Designing a minibinder for pyroglutamyl-peptidase I

The starting design is a 66-residue minibinder that lays a helix and two strands against its target, pyroglutamyl-peptidase I from Hyphomicrobium. All structures and binding effects here are computed, not measured.

Target sequence: MIVKRLAREARLALPHVRFAVAVLPTDWARAPGLISELHERHDPVLALHFGVATSMRGFRIETEARNFCRMSPDAAGGLPASNCICEGGASALSTSIPATAVAQHLEAQGFEARLSDDAGGYLCNAVFYHSLLEASTRRDRCRVGFIHIPVEAGEPEAVDRTVAGALEVLKFSLHHAPQVATLTSV

Starting design: VEKTAKEILLKLIRILLGDDLPDEEFERMVKLLKKLSGGVIIFTIFASFDDDDSFEFYVDNVKISR

Structure prediction before any mutation:
């Protein structure tokens, strides 16, 4: 079974790596605090965010997050407090995963992938910005990336391809993290 | 779209947390995801260097651990 094979491959490729998985609320008011809490609790070397985009083919590797909130209701009907995520913060923050190399790796593995500099103005962009900001205030040792994943309706094999591609992004991004166990500490 | 995204997530969890994830806890994760309604599905994988084989899974601020 593909899941069991991929689990074995992940165990062999990623020894001594502990994972935590979070589904973030579609909530302007609560998502930032939860992101900060999870970064603090886990002190990660990599935070890899995944979001779904409709009518999308292939993987979209986001290269930047903008300090911008569209005035659109979240799932609870709430609006962002302002049009910016962080008052006085940088207008954009760059991804800290090696996005070009990630996209090239995915293509070499047979997945469609492209770069994007527009994560939108809704919760995906806001999560990405907050996570990058949190990493910067916490030693800049955590690489942060955002991947929009393809969701193709009615094709079971597309689910497994997307799962495999997401795992390749994770494995590749961890291989290039400065805190991999075989690399220099501090 | 939402259903497919949840399926992708659950498969990734199974891959990353491995065979040591009890079926009971996996079903709790499934139940938590079913309660999730509306909005964009955003999930995050945090990775850290640790010999501890514990895991944590969050939906909103609800945690499943170990």
């Amino acid at each position: 079974m593909i899941v069991k094979r991929l689990a074995r491959e992940a165990r062999l490729a990623l020894p001594h790596v502990r994972f935590a998985v979070a589904v973030l609320p579609t909530d302007w008011a609560r998502a930032p605090g939860l992101i900060s809490e999870l970064h603090e609790r886990h002190d990660p070397v990599l935070a890899l965010h995944f979001g779904v985009a409709t009518s999308m083919r292939g993987f979209r590797i986001e290269t930047e997050a903008r300090n911008f909130c569209r005035m659109s209701p979240d799932a609870a009907g709430g609006l962002p407090a302002s049009n910016c995520i962080c008052e006085g913060g940088a207008s954009a923050l760059s991804t800290s995963i090696p996005a070009t190399a990630v996209a090239q790796h995915l293509e070499a593995q047979g997945f469609e992938a492209r770069l994007s500099d527009d994560a939108g103005g809704y919760l995906c962009n806001a999560v990405f910005y907050h996570s990058l900001l949190e990493a910067s205030t916490r030693r800049d040792r955590c690489r942060v990336g955002f991947i929009h994943i393809p969701v193709e309706a009615g094709e079971p094999e597309a689910v497994d391809r997307t799962v495999a591609g997401a795992l390749e992004v994770l494995k590749f991004s961890l291989h290039h993290a400065p805190q991999v166990a075989t690399l220099t500490s501090v | 779209v939402e259903k497919t995204a949840k399926e992708i997530l659950l498969k990734l969890i199974r891959i990353l947390l491995g065979d040591d994830l009890p079926d009971e806890e996996f079903e709790r994760m499934v139940k938590l995801l079913k309660k999730l309604s509306g909005g964009v599905i955003i999930f995050t994988i945090f990775a850290s260097f640790d010999d501890d084989d514990s895991f944590e899974f969050y939906v909103d601020n609800v945690k499943i651990s170990r």

The binder's first helix rests on a largely hydrophobic surface that includes target Val3, Val163 and Leu170. Its first strand pairs with two target strands, around Ala22 and Leu48, while its second runs along target Val21 and Val23. Each design below mutates the baseline, the best binder so far.

1. Binder Val40 touches target Tyr122 and hydrogen-bonds to Thr26, while binder Ile41 grazes target Phe50 to Val52. Is V40I+I41L an improvement over the baseline? Prediction: yes, an improvement, and it becomes the baseline. Ile40 keeps the same partners, Leu41 still makes only light contact, and the binder's helix gains packing against target Val52 and Val159. The reshaped side chains may help seat that helix.

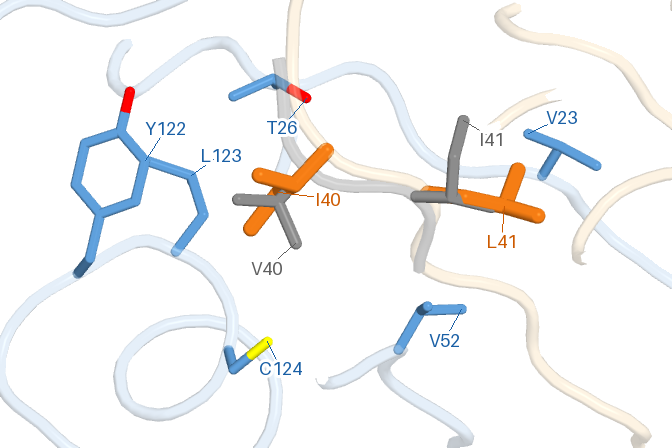
V40I+I41L near target Thr26, Val52 and Tyr122, with old side chains gray, new ones orange and target residues blue. Throughout, dashed lines are the polar contacts of just the one model drawn; a bond that most other predictions lack is treated as absent in the text.

2. Leu12 in the binder's helix touches target Val163 and Ala166, and Ala47 in its first strand touches target Phe19 and Leu174. Can L12V+A47V out-bind the baseline? Prediction: no, it ties, so the baseline stays. Val47 adds packing against target Val17 and Leu46, but Val12 loses target Ala166. Gain and loss may cancel.

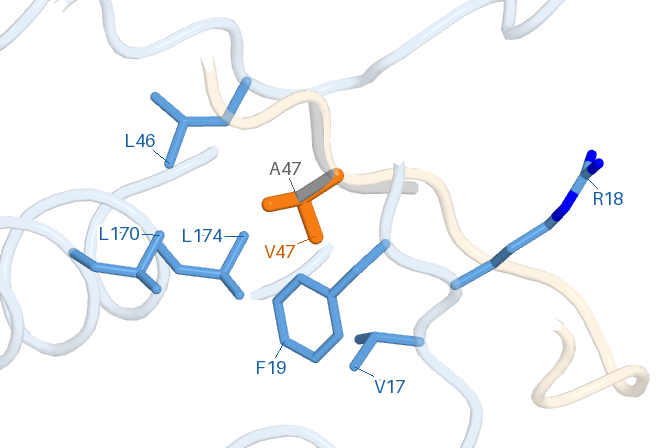
A47V among target Val17, Phe19, Leu46 and Leu174.

3. Binder loop residues Asp19 and Asp52 brush target Arg11 and Arg18 respectively, and second-strand Glu56 hydrogen-bonds to target His42. Does D19Q+D52W+E56N improve affinity? Prediction: no, affinity is steady, and the baseline stands. The loop positions remain peripheral, which may explain their tolerance. Asn56 loses the hydrogen bond but packs against target Ala20 and His42.

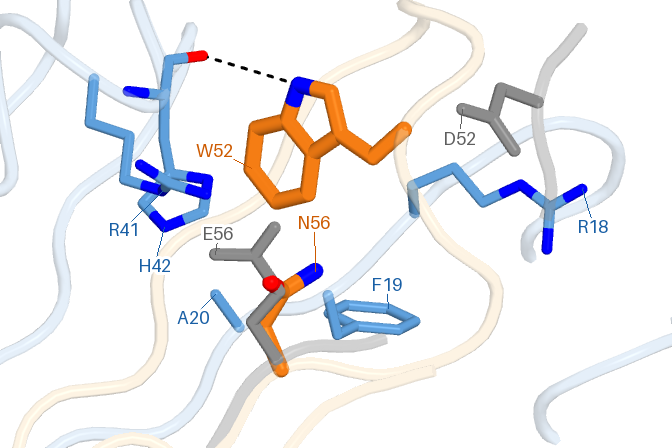
D52W+E56N beside target Arg18, Ala20 and His42.

4. Binder Leu9, in the helix, lightly touches target Val21 and Val23, and first-strand Ser48 pairs its backbone with target Arg18. Is L9K+S48G an improvement? Prediction: no, it's a large step backward. The binder can no longer be placed reliably. Lysine may bring charge into hydrophobic surroundings and glycine may loosen the strand, but their effects cannot be separated.

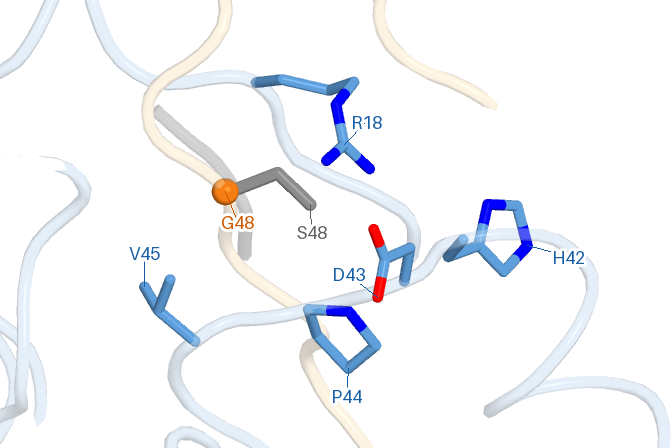
S48G near target Arg18, His42 and Pro44.

5. Along the binder's first strand, Ile42 nestles among target Leu123, Val127 and Phe146, Phe43 meets target Phe50 and Ile149, and Phe49 meets target Val17 and Val45. Can I42V+F43H+F49N out-bind the baseline? Prediction: no, it falls far short. No dependable binding arrangement emerges. Making these side chains smaller or more polar probably removes too much hydrophobic packing.

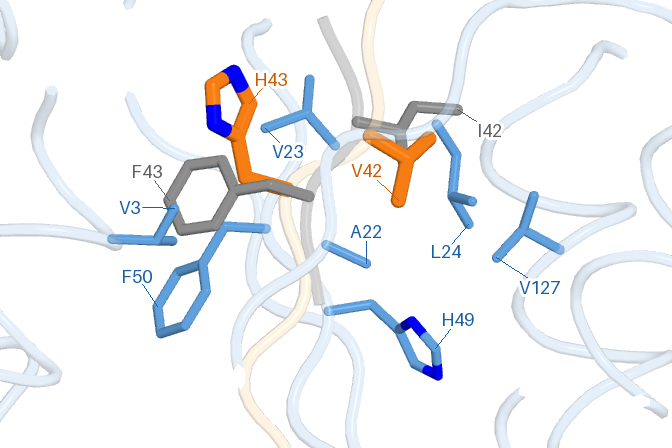
I42V+F43H near target Val23, Phe50 and Val127.

6. Binder Gly38, in a loop, skims target Ala75, and binder Phe49 lies against target Val17, Val45 and Gln179. Does G38D+F49Y improve affinity? Prediction: yes, affinity improves, and both mutations carry forward. Asp38 rests against target Ala75, and Tyr49 keeps both valines. Nearby, binder Leu41 gains a backbone bond to target Val52 and takes over the Tyr122 contact from binder Ile40. This local rearrangement may be the benefit, though neither mutation is tested alone.

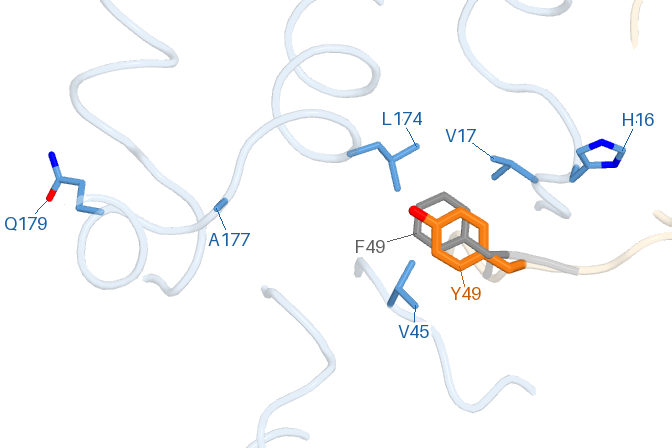
F49Y beside target Val17, Val45 and Gln179.

7. Ile15 in the binder's helix contacts target Val3, Leu6, Ala7 and Leu167, while binder Leu41 contacts target Val52, Tyr122 and Cys124. Is I15A+L41I an improvement? Prediction: no, it's a step backward. Ala15 reaches only target Leu167, and Ile41 loses its backbone bond and firm packing. Alanine is probably too short for its patch, and isoleucine's branch near the backbone may fit less well than leucine.

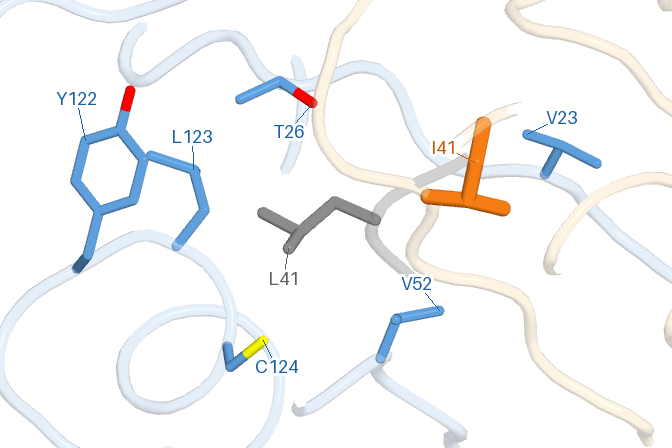
L41I near target Val52, Tyr122 and Cys124.

8. Binder Leu16, in the helix, sits against target Phe19 and Leu170, and first-strand Thr44 hydrogen-bonds to target Ala22 and His49. Can L16M+T44S out-bind the baseline? Prediction: no, it falls short. Both new residues keep their partners, so their own contacts do not explain the drop. Packing changes elsewhere along the helix, perhaps in response to the more flexible methionine.

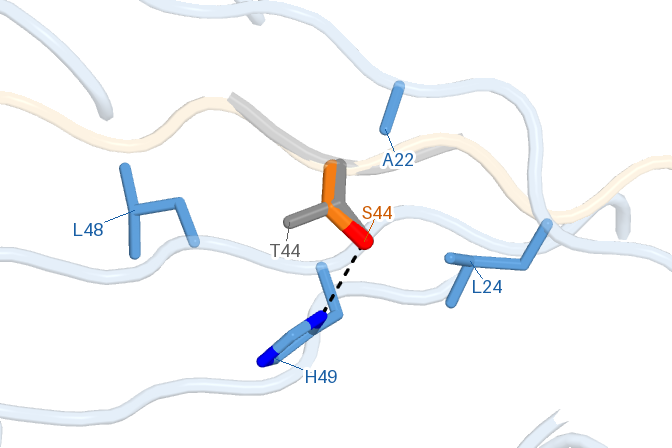
T44S beside target Ala22 and His49.

9. Phe55 in the binder's second strand grazes target Phe19, and loop residue Asp60 has no consistent partner in this baseline. Does F55L+D60N improve affinity? Prediction: no, affinity drops sharply. Yet Leu55 packs against target Phe19, and Asn60 forms a backbone bond with target Val23. These local gains leave the result unexplained, although the helix loses some packing and removing aspartate's charge may matter.

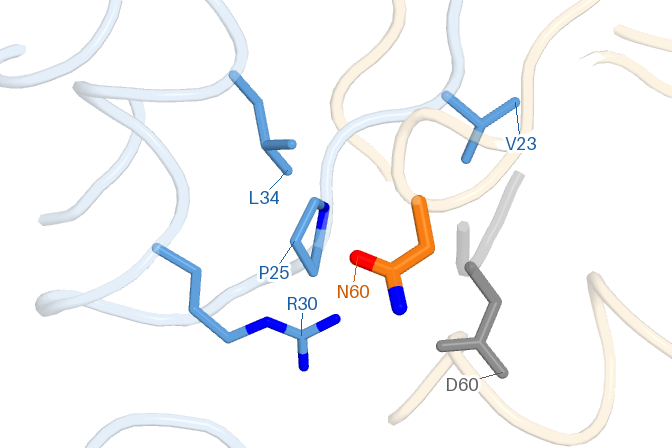
D60N near target Val23, Pro25 and Arg30.

10. Val1 at the binder's tip touches target Thr54, binder Thr44 bonds to target Ala22 and His49, and binder Asp52 has no lasting contact. Is V1S+T44S+D52K an improvement? Prediction: no, it's a large step backward. Ser1 lets go, Ser44 keeps its bonds, and Lys52 only brushes target Arg18 and Phe19. The binder shifts and its helix changes partners, possibly because a small hydrophobic anchor is gone.

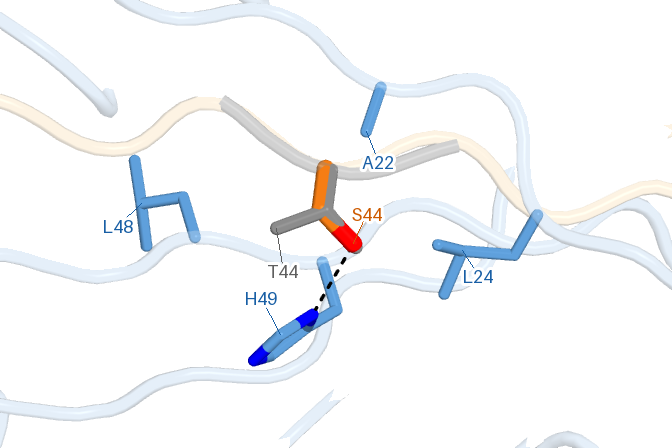
T44S with target Ala22, Leu24, Leu48 and His49.

11. Binder loop residue Asp50 makes a backbone bond with target His16 and a salt bridge with Arg18, while binder Asn61 skims target Arg30. Can D50P+N61S out-bind the baseline? Prediction: no, it falls short. Pro50 retains only packing against target Arg18, and Ser61 has no regular partner. Proline lacks both a charge and a backbone NH, which plausibly accounts for the lost bonds.

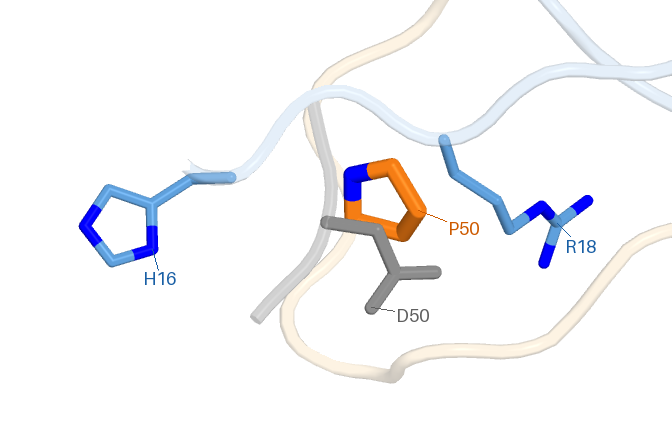
D50P beside target His16 and Arg18.

12. Binder Thr44 bonds to target Ala22 and His49, binder Ser48 holds target Arg18 through the backbone alone, and binder Asp52 is unengaged. Does T44S+S48R+D52K improve affinity? Prediction: yes, affinity improves, and all three join the baseline. Arg48 adds packing against target Arg18 and a hydrogen bond to His42. Binder Asp51 and Lys52 gain backbone bonds to target Arg18, although binder Asp50 loses its salt bridge. Design 10 shares T44S+D52K, so the contrast probably reflects arginine's reach, the retained Val1, or both.

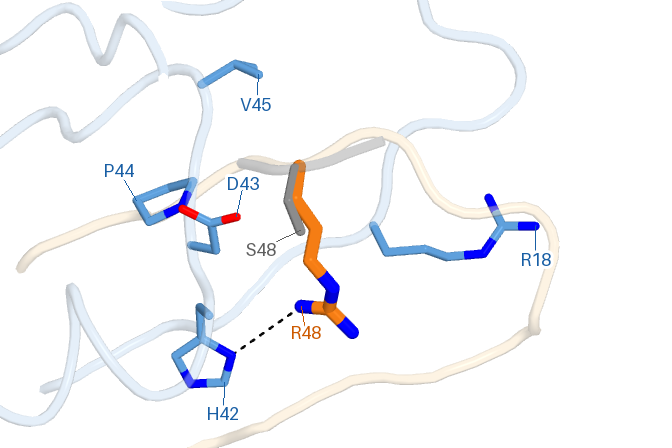
S48R near target Arg18, His42 and Asp43.

13. Binder Ile15 contacts target Val3, Leu6 and Leu167, its neighbor Leu16 contacts target Phe19 and Leu170, and binder Asp60 lacks a stable partner. Is I15A+L16M+D60N an improvement? Prediction: no, it's a large step backward. The binder moves, leaving Ala15 and Met16 near target Ile2, while Asn60 meets target Val23 and Pro25. Altering adjacent hydrophobic anchors may unseat the helix.

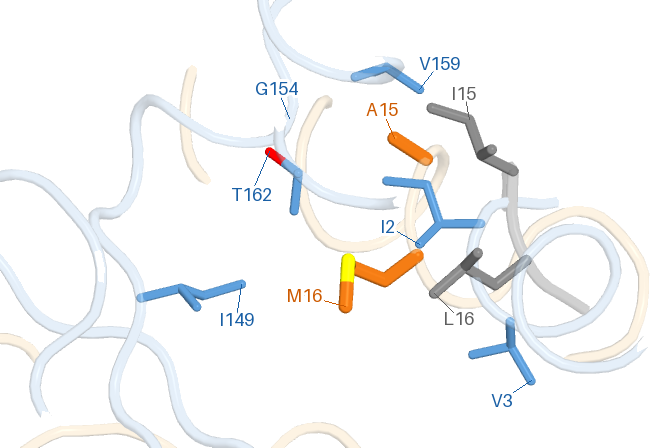
I15A+L16M near target Ile2 and Val3, with the earlier binder superimposed.

14. Binder Leu16 again starts against target Phe19 and Leu170, with binder Asp60 unengaged. Can L16M+D60N out-bind the baseline? Prediction: no, it falls far short. Met16 keeps both partners and Asn60 contacts target Val23 and Pro25, but binder Leu41 loses target Tyr122 and Cys124. The large loss thus occurs even without I15A, and contacts at the mutated sites do not explain it.

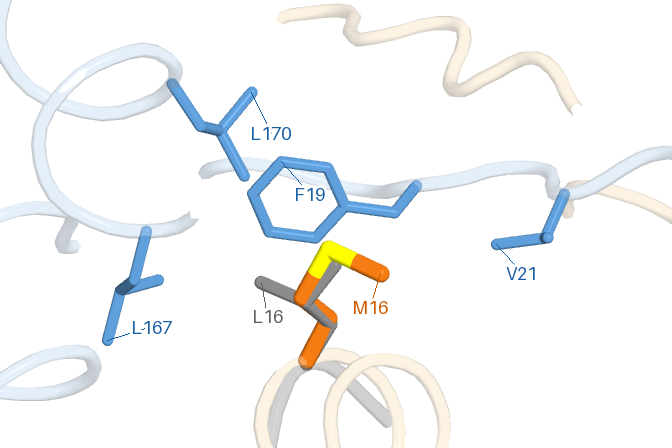
L16M among target Phe19, Leu167 and Leu170.

15. Binder Ile15 rests on target Val3, Leu6 and Leu167. In a binder loop, Asp60 has no firm contact and Asn61 grazes target Arg30. Does I15A+D60N+N61G improve affinity? Prediction: no, affinity drops sharply. Ala15 loses target Val3 and Leu6 while gaining a backbone bond to Arg11. Asn60 contacts target Val23, Pro25 and Arg30, and Gly61 stays peripheral. The new bonds apparently cannot offset lost packing, lost charge or a looser loop.

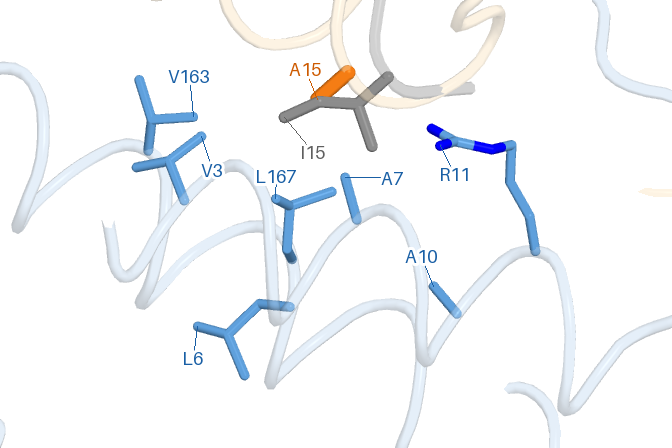
I15A among target Val3, Leu6, Arg11 and Leu167.

The best binder is design 12, carrying G38D+V40I+I41L+T44S+S48R+F49Y+D52K. It is predicted to bind far better than the starting design, with a confidently modelled interface.

Final design: VEKTAKEILLKLIRILLGDDLPDEEFERMVKLLKKLSDGILIFSIFARYDDKDSFEFYVDNVKISR

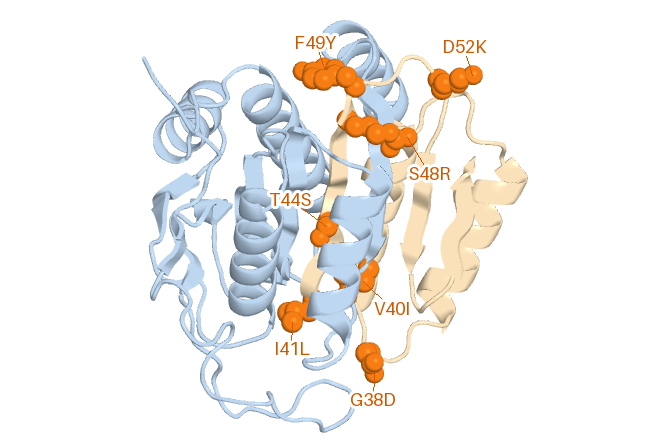
The final complex, with the target pale blue, the binder pale orange and side chains that differ from the start as orange spheres.

For this target, the predictions favor a binder strand that pairs with target backbone on both sides and carries large hydrophobic side chains at Ile42, Phe43, Ile45 and Phe46. Leucine suits binder position 41, a small hydroxyl side chain at 44 reaches target His49, and an aromatic ring at 49 covers target Val17 and Val45. Binder Asp38 and Arg48 add contacts with target Ala75 and His42 respectively, though each arrives with other mutations.

The predictions also favor keeping the binder's helix anchored by Ile8, Leu12, Ile15 and Leu16, with Val1 ahead of it. They disfavor I15A, L16M and especially D60N, which accompany a loss in every combination tried, though none is tested alone. Lysine at binder position 9, glycine at 48, proline at 50 and the polar replacements F43H and F49N also look unfavorable, each on the evidence of one combined design.